Reshaping a nanobody against an archaeal winged helix-turn-helix regulator

The nanobody covers a patch of an archaeal winged helix-turn-helix transcriptional regulator where a helix runs into a loop, beside a short strand and the start of another helix. The surface is rich in glutamates, with a methionine and a proline offering nonpolar footholds. Every complex described here is a computer model, and every binding outcome is a prediction rather than a measurement.

Target sequence: MSIDGVIRYSDCLINIVMVADAGCENMVTDKVKRELEMLKRHLIILKHVMENEPIGILKLAEETGIPSHKVRYSLRVLEQEGLIAASAPGAVTTERTEAFLRDLDIAIDGLQETVRGLKEIKLER

Starting nanobody: QVQLVESGGGLVQAEGSLRLSCLVSGDIPDLKTGGWYRQAPGKQREFVARINRNGRTKYADSVRGRFTISKDNSKKTLYLQMGSLQPEDTAVYYCRLFNSPPYWGQGTQVTVSS

Structure prediction before any mutation:
């Protein structure tokens, strides 16, 4: 990476030659922003499962306003993490859900501190 | 403004029973999902029980079979029936509503003597 200390051999390299730095910085922070938005969607869906379990994909989509294919994806992620399980009448929470929720505030506070730390890095000119 | 007030705590002998109540007052049309948490001195607050809008219940392993959560939407009240109490159940018990933002009560002390 650091051979020329400048530019990766990538689409970002091509963009720097043709377009200002804004393109590469947007790619970096936009990716993190999209991951946070996905986390928010997962948590919204988890909250609705907790409140209305058992509940199916179509009902979740109706109540959250989230498209059903995104609801299905979030349920798959939550199931892989052990936070929900499938059942005949719909998605339900598991015993691991409460442990996850207990630790979530600490994890979110840590993310906030990390973001605050990024602002302390002054990349000026 | 929504307020939650717990009652029914106190001192009880081991193997005894207590029933906690959580009266919800203020501008809320009905109860949805509510629960009970507890915190012993020097420990993290831990989940005890939850009852959702459909009446489905969940319990921490440490209380399963001994505690029963219920609600009465007409009285805007959550209940926790605690049986076979042990000294390890000694804690401040808090009720919670799972609204956004969540509402918490001030807590009620339960002390189980050996």
């Amino acid at each position: 990476m650091s051979i020329d200390g400048v530019i990766r051999y990538s689409d970002c390299l091509i963009n720097i030659v043709m377009v200002a730095d804004a393109g590469c910085e947007n790619m970096v922070t936009d990716k993190v922003k999209r991951e946070l938005e996905m986390l928010k969607r997962h948590l919204i869906i988890l909250k609705h499962v907790m409140e209305n379990e058992p509940i199916g994909i179509l009902k979740l989509a109706e109540e959250t306003g989230i498209p059903s294919h995104k609801v299905r994806y979030s349920l798959r992620v939550l199931e892989q993490e052990g936070l929900i399980a499938a059942s005949a009448p719909g998605a339900v929470t598991t015993e691991r859900t409460e442990a996850f929720l207990r630790d979530l505030d600490i994890a979110i506070d840590g993310l906030q501190e990390t973001v605050r730390g990024l602002k302390e890095i002054k990349l000026e000119r | 403004q929504v307020q939650l007030v717990e009652s029914g705590g106190g001192l009880v002998q081991a193997e005894g029973s207590l029933r906690l109540s959580c009266l919800v007052s203020g501008d809320i049309p009905d109860l949805k999902t509510g629960g009970w948490y507890r915190q012993a001195p020097g420990k993290q607050r831990e989940f005890v029980a939850r009852i959702n809008r459909n009446g489905r219940t969940k319990y921490a392993d440490s209380v399963r079979g001994r505690f029963t959560i219920s609600k009465d939407n007409s009285k805007k009240t959550l209940y926790l029936q605690m049986g076979s109490l042990q000294p390890e159940d000694t804690a401040v018990y808090y009720c919670r509503l799972f609204n956004s933002p969540p509402y918490w009560g001030q807590g009620t002390q339960v002390t189980v003597s050996s």

Residues are numbered sequentially along each chain, without an antibody numbering scheme. Mutations are always in the binder, and each candidate is built from and compared with the running best, initially the starting nanobody.

1. What does N52V do in CDR2, where binder Asn52 rests against target Glu51 and hydrogen-bonds to the backbone of target Glu53? Prediction: The candidate is predicted to bind more weakly, and no reliable binding arrangement emerges. Valine has no polar side-chain group, so the loss of that backbone bond is a likely cause.

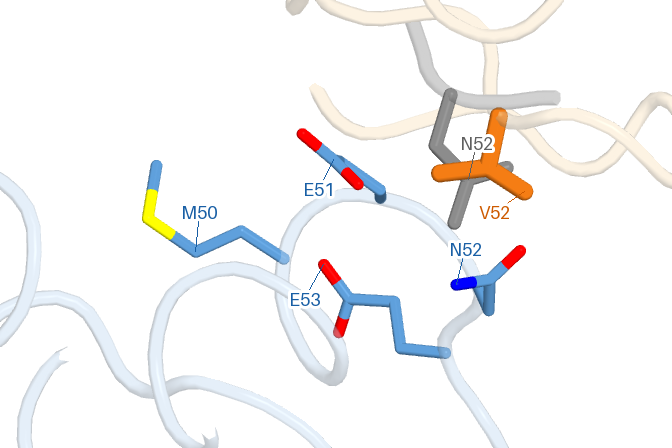
N52V is shown near target Met50, Glu51, Asn52 and Glu53, with the old side chain gray, the new one orange and the target's residues blue. The close-ups each come from a single predicted structure, whose polar contacts are dashed; the description keeps to bonds found in a majority of the models.

2. How does K32G/N54T fare? Lys32 in CDR1 has no lasting contact, while Asn54 in CDR2 hydrogen-bonds to the backbone of target Asn52 and Glu53. Prediction: Predicted affinity is essentially unchanged, and the running best stays. Gly32 makes no steady contact either, and Thr54 keeps the bond to target Glu53, suggesting that a hydroxyl can partly stand in for the amide.

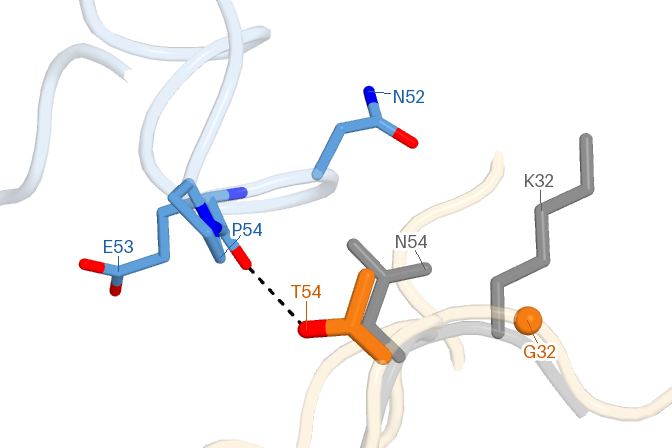
K32G/N54T is shown with target Asn52, Glu53 and Pro54.

3. What follows from N54S/F98Q, given that Asn54 bonds to the target's loop backbone and Phe98, in CDR3, lies against target Met50? Prediction: The modelled interface deteriorates, leaving the binder's placement uncertain. Polar glutamine may be a poor partner for methionine, though its effect cannot be separated from that of the serine.

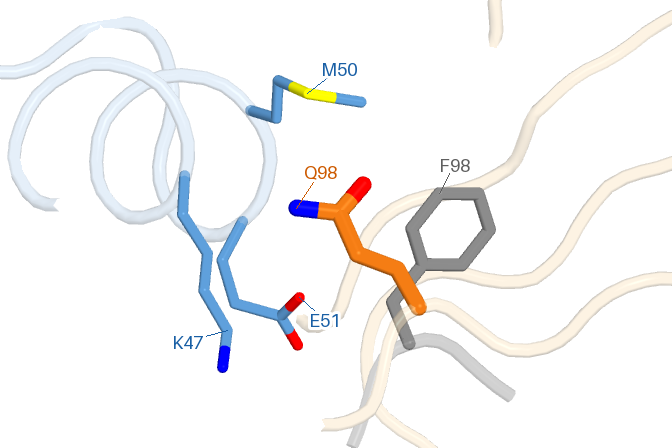
F98Q is shown with target Lys47, Met50 and Glu51.

4. What happens with N52A/N54T/N99T? Binder Asn52 and Asn54 both bond to the target's backbone, and Asn99 in CDR3 only grazes target Lys47. Prediction: The predicted effect is negative, with no dependable model of the complex. Since N54T was tolerated in candidate 2, suspicion falls mainly on alanine's missing amide at position 52, although N99T is untested alone.

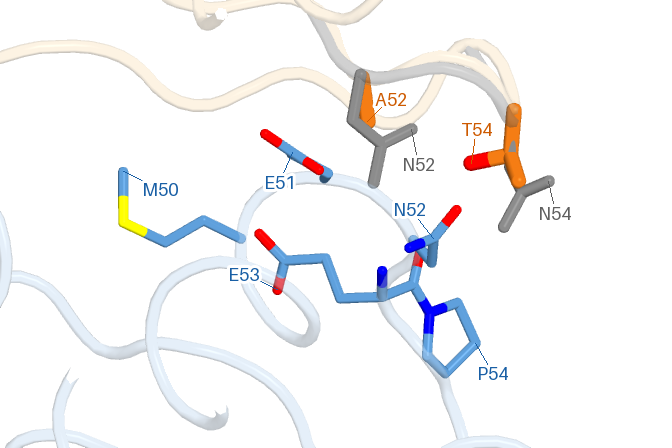
N52A and N54T, laid onto the earlier design's pose, appear with target Met50 through Pro54.

5. How does N54D/Y59R/F98V compare? Asn54 bonds to the target's loop, Tyr59 in CDR2 has no regular partner, and Phe98 touches target Met50. Prediction: Predicted affinity falls, and the binder finds no convincing position. Aspartate brings negative charge to an acidic surface and valine offers methionine less area than a ring, so either could contribute.

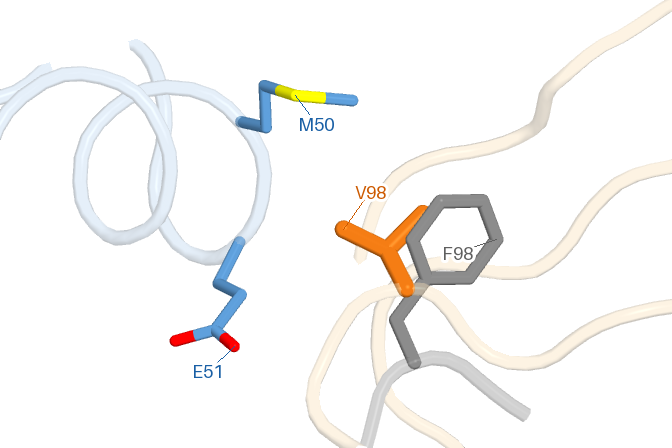
F98V is shown with target Met50 and Glu51.

6. What comes of R56Y/K58L/R96Y? In CDR2, Arg56 leans on target Pro54 and Lys58 hydrogen-bonds to the backbone of target Thr93, while Arg96 in CDR3 has no stable contact. Prediction: This candidate is predicted to bind more tightly and becomes the running best. Tyr56 spreads across target Glu53, Pro54 and Val92, Leu58 meets target Thr94, and Tyr96 just brushes target Glu98. Elsewhere, binder Asp61 gains a backbone hydrogen bond with target Glu95 and Phe98 reaches target Lys47, while Thr33 loses its packing and Arg53 its backbone bond with target Glu51. Broader nonpolar contact plausibly outweighs these losses, but no single mutation can be credited.

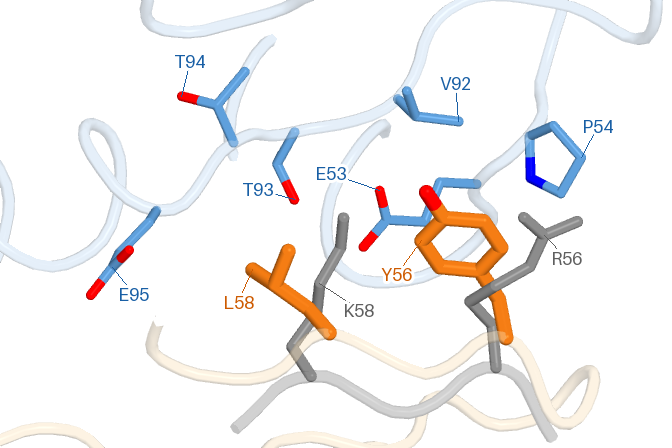
R56Y and K58L are shown with target Glu53, Pro54 and Val92 through Glu95.

7. What is the effect of R53K/Y56V/F98H? Arg53 in CDR2 now forms a salt bridge with target Glu51, Tyr56 covers target Glu53, Pro54 and Val92, and Phe98 lies against target Lys47 and Glu51. Prediction: The combination is expected to reduce affinity and yields no trustworthy arrangement. Lysine keeps the charge, so the smaller valine and more polar histidine seem the likelier causes.

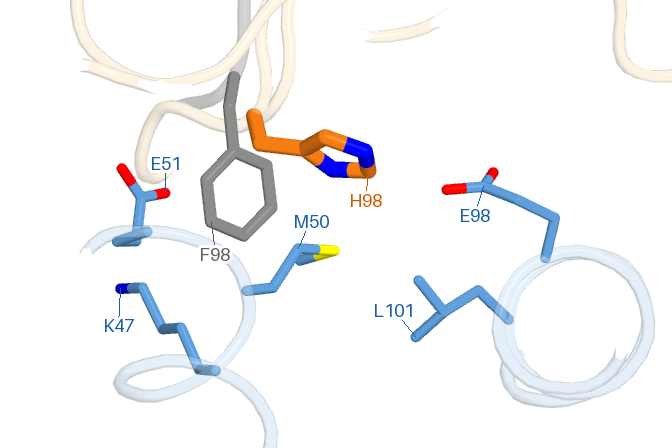
F98H is shown with target Lys47, Met50, Glu51, Glu98 and Leu101.

8. What does T33V do in CDR1, where Thr33 now only skims target Met50 and Glu51? Prediction: The modelled interface improves, making this the running best. Val33 settles against both residues, probably because a methyl suits the methionine and the glutamate's carbon stem better than a hydroxyl does. Binder Asn52 adds a bond to the backbone of target Met50, Lys32 packs against target Glu51 and Arg50 against target Glu98, while Phe98 leaves target Lys47 and Glu51.

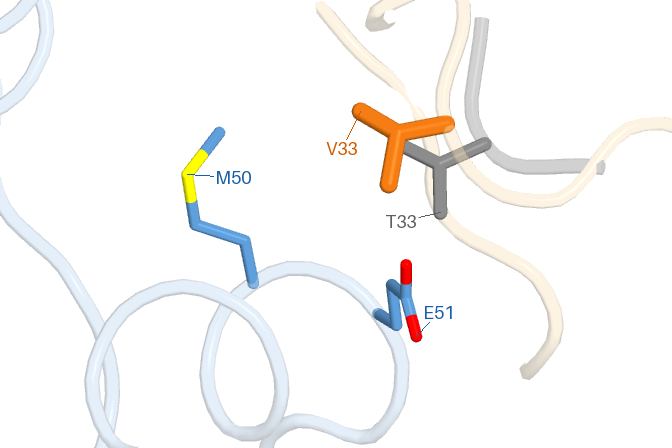
T33V is shown with target Met50 and Glu51.

9. How does V33Y/N52D/F98L turn out? Val33 touches target Met50 and Glu51, binder Asn52 bonds to the backbone of target Met50, Glu51 and Glu53, and Phe98 contacts target Met50 and Leu101. Prediction: Predicted affinity falls sharply, and the complex cannot be modelled with confidence. Aspartate cannot donate hydrogen bonds as asparagine does, tyrosine may crowd position 33, and leucine removes a ring. Their shares of the loss are unknown.

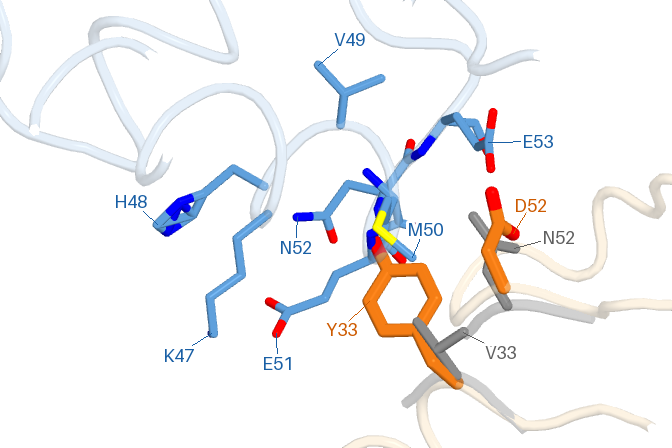
V33Y and N52D, laid onto the earlier design's pose, appear with target Lys47 through Glu53.

10. What about R50W? Arg50 in CDR2 forms salt bridges with target Glu53 and Glu98, hydrogen-bonds to target Thr93 and lies along target Met50. Prediction: The candidate is predicted to bind far more weakly, with no settled placement. Tryptophan is bulky and uncharged, and presumably cannot replace a flexible cation that links the glutamates.

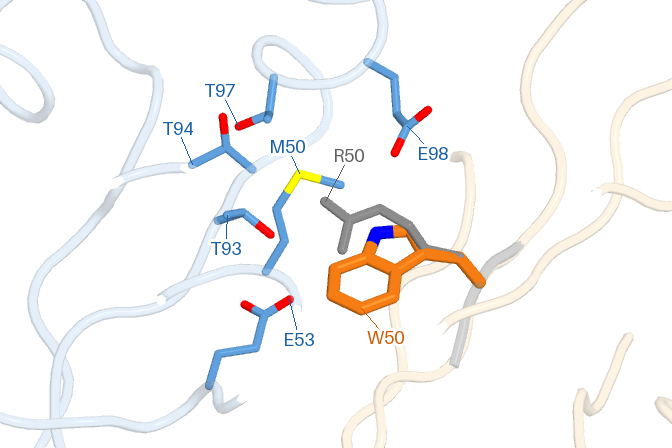
R50W, laid onto the earlier design's pose, appears with target Met50, Glu53, Thr93 and Glu98.

11. Where does R53Y/Y56I/L58I lead? Arg53 now hydrogen-bonds to target Asn52, Tyr56 spans target Glu53, Pro54 and Val92, and Leu58 touches target Thr94. Prediction: The predicted effect is strongly negative, and no credible complex results. Position 53 loses a charge that complements this surface, and branched isoleucines may fit less well than the ring and leucine they replace, but the causes are entangled.

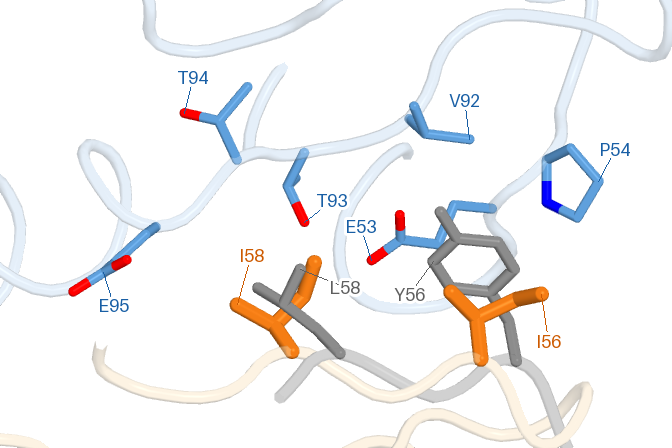
Y56I and L58I are shown with target Glu53, Pro54 and Val92 through Glu95.

12. What does R50H/N54P do, with Arg50 bridging target Glu53 and Glu98 and Asn54 bonding to the backbone of target Asn52? Prediction: The modelled interface deteriorates severely, leaving the binding geometry unresolved. Histidine is shorter than arginine and mostly neutral, so it probably cannot maintain the salt bridges. Proline also removes a hydrogen-bond donor and may distort CDR2.

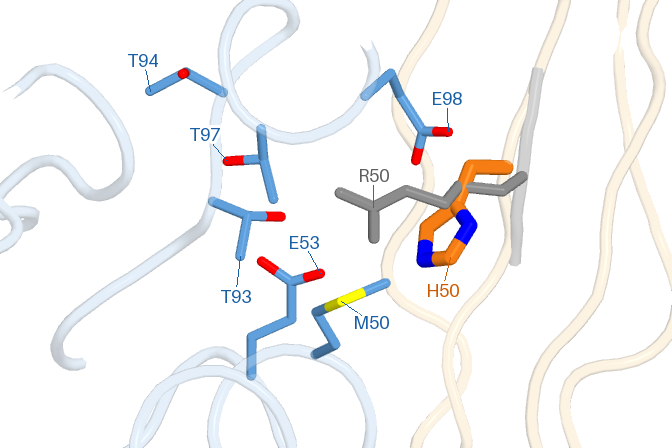
R50H, laid onto the earlier design's pose, appears with target Met50, Glu53, Thr93 and Glu98.

13. How does V33T/F98R perform, when Val33 sits against target Met50 and Glu51 and Phe98 against target Met50 and Leu101? Prediction: Predicted affinity falls. Thr33 trades its packing for a hydrogen bond to target Glu51, and binder Asn52 loses its bond to target Met50. Arg98 still touches that methionine and forms a salt bridge with target Glu98, but gives up target Leu101. The new polar contacts apparently do not repay the losses, although the reversal of T33V could explain the result alone.

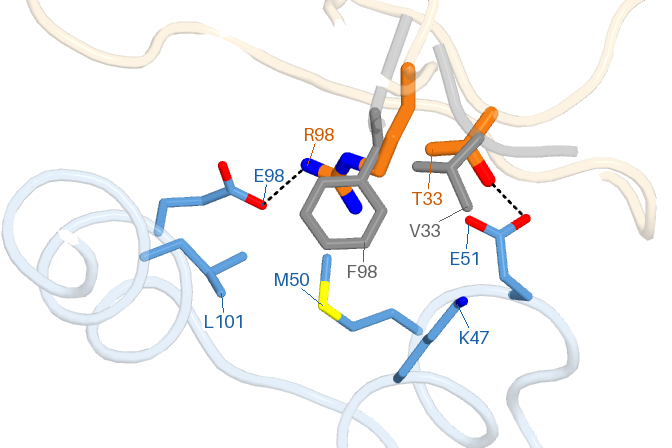
V33T/F98R is shown with target Lys47, Met50, Glu51, Glu98 and Leu101.

14. What does Y56T do where the tyrosine covers target Glu53, Pro54 and Val92? Prediction: The mutation is expected to reduce affinity. Thr56 touches target Glu53 and hydrogen-bonds to its backbone, but no longer reaches the proline or valine. Covering that nonpolar pair seems to be worth more than the added bond.

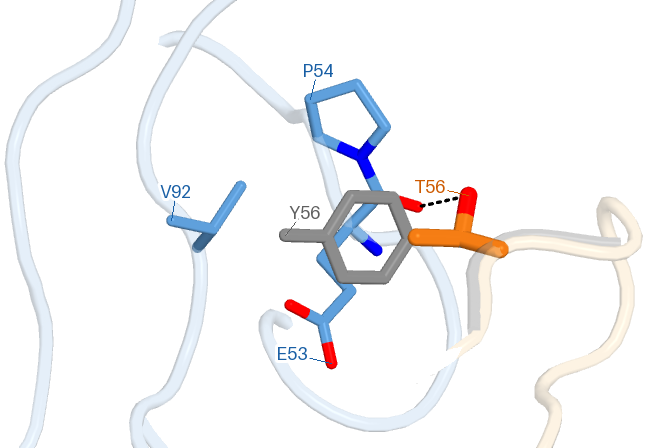
Y56T is shown with target Glu53, Pro54 and Val92.

15. What happens with N52K, at the binder asparagine that bonds to the backbone of target Met50, Glu51 and Glu53? Prediction: Predicted affinity drops steeply, and no reliable docking remains. Positive charge might seem to suit the nearby glutamates, but lysine is probably too long to reproduce the compact amide's fit against the backbone.

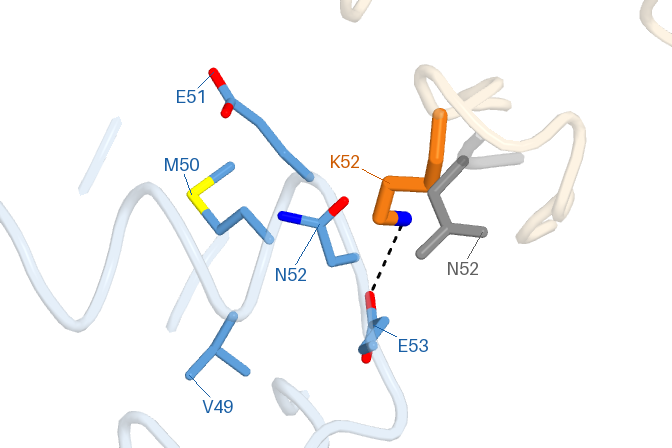
N52K is shown with target Val49 through Glu53.

16. What results from F98Y/N99S, where Phe98 contacts target Met50 and Leu101 and Asn99 has no persistent partner? Prediction: The pair is expected to enhance affinity and is carried forward as the running best. Tyr98 keeps the ring's contacts and also packs against and hydrogen-bonds to target Glu98, while Ser99 has no steady contact. The added hydroxyl is the likely explanation, though an indirect contribution from serine cannot be excluded.

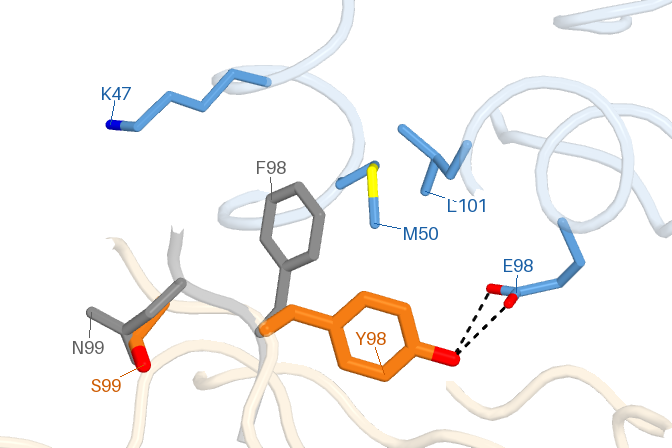
F98Y/N99S is shown with target Lys47, Met50, Glu98 and Leu101.

17. How does N52E/Y59H fare? Binder Asn52 holds the backbone of target Met50, Glu51 and Glu53, and Tyr59 lightly touches target Glu95. Prediction: The predicted effect is strongly negative, with the binder's position left in doubt. Glutamate likely forfeits the amide's bonds while placing negative charge near target Glu51 and Glu53. The histidine's part is unclear.

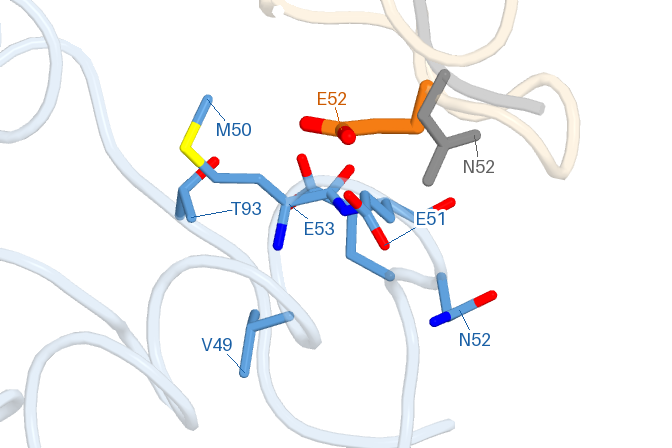
N52E, laid onto the earlier design's pose, appears with target Val49 through Glu53 and Thr93.

18. What does N52G/Y56W do, given binder Asn52's bonds to the target's backbone and Tyr56's contact with target Glu53, Pro54 and Val92? Prediction: The candidate is predicted to bind more weakly. Trp56 covers the same residues as tyrosine, but Gly52 merely grazes target Glu53. Binder Lys32, Val33 and Tyr98 also lose their packing on target Glu51, Met50 and Leu101, respectively. This points toward the missing asparagine, without proving tryptophan harmless.

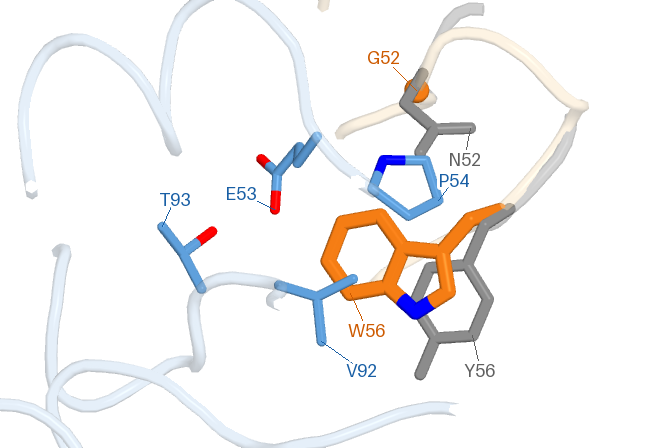
N52G/Y56W, with the old binder laid onto the new pose, appears with target Glu53, Pro54, Val92 and Thr93.

The overall best is candidate 16, which carries T33V/R56Y/K58L/R96Y/F98Y/N99S. It is predicted to bind far more tightly than the starting nanobody, with moderate confidence in the modelled interface.

Final nanobody: QVQLVESGGGLVQAEGSLRLSCLVSGDIPDLKVGGWYRQAPGKQREFVARINRNGYTLYADSVRGRFTISKDNSKKTLYLQMGSLQPEDTAVYYCYLYSSPPYWGQGTQVTVSS

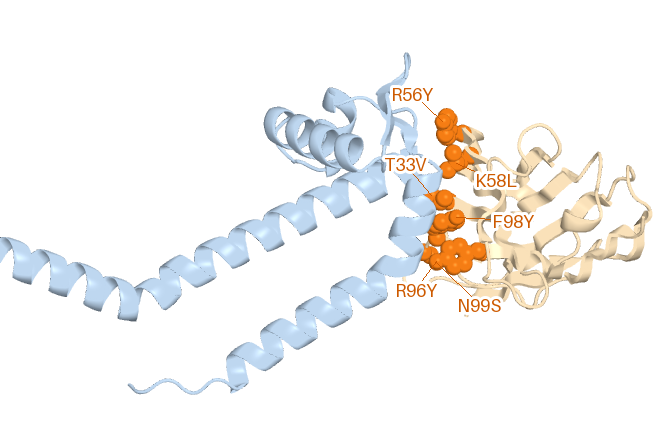
The whole final complex is shown with the target pale blue, the binder pale orange and the side chains that differ from the start as orange spheres.

What does this target want from a binder? The predictions favor a polar core with Arg50 linking target Glu53 and Glu98, and binder Asn52 bonding to the backbone where the target's helix becomes a loop. Every candidate replacing either residue has lower predicted affinity. Arg53 and Asn54 add hydrogen bonds, while framework Tyr37 and Phe47 meet target Glu98.

Around that core, the predictions favor a small nonpolar side chain at position 33 against target Met50, an aromatic ring at 56 over target Pro54 and Val92, and tyrosine at 98 to touch target Met50 and Leu101 while bonding to target Glu98. Leucine at 58 fits against target Thr94, though it is never tested alone. The models argue against shrinking position 56, trading nonpolar packing for a new polar bond, or assuming that an acidic surface welcomes positive charge at any position.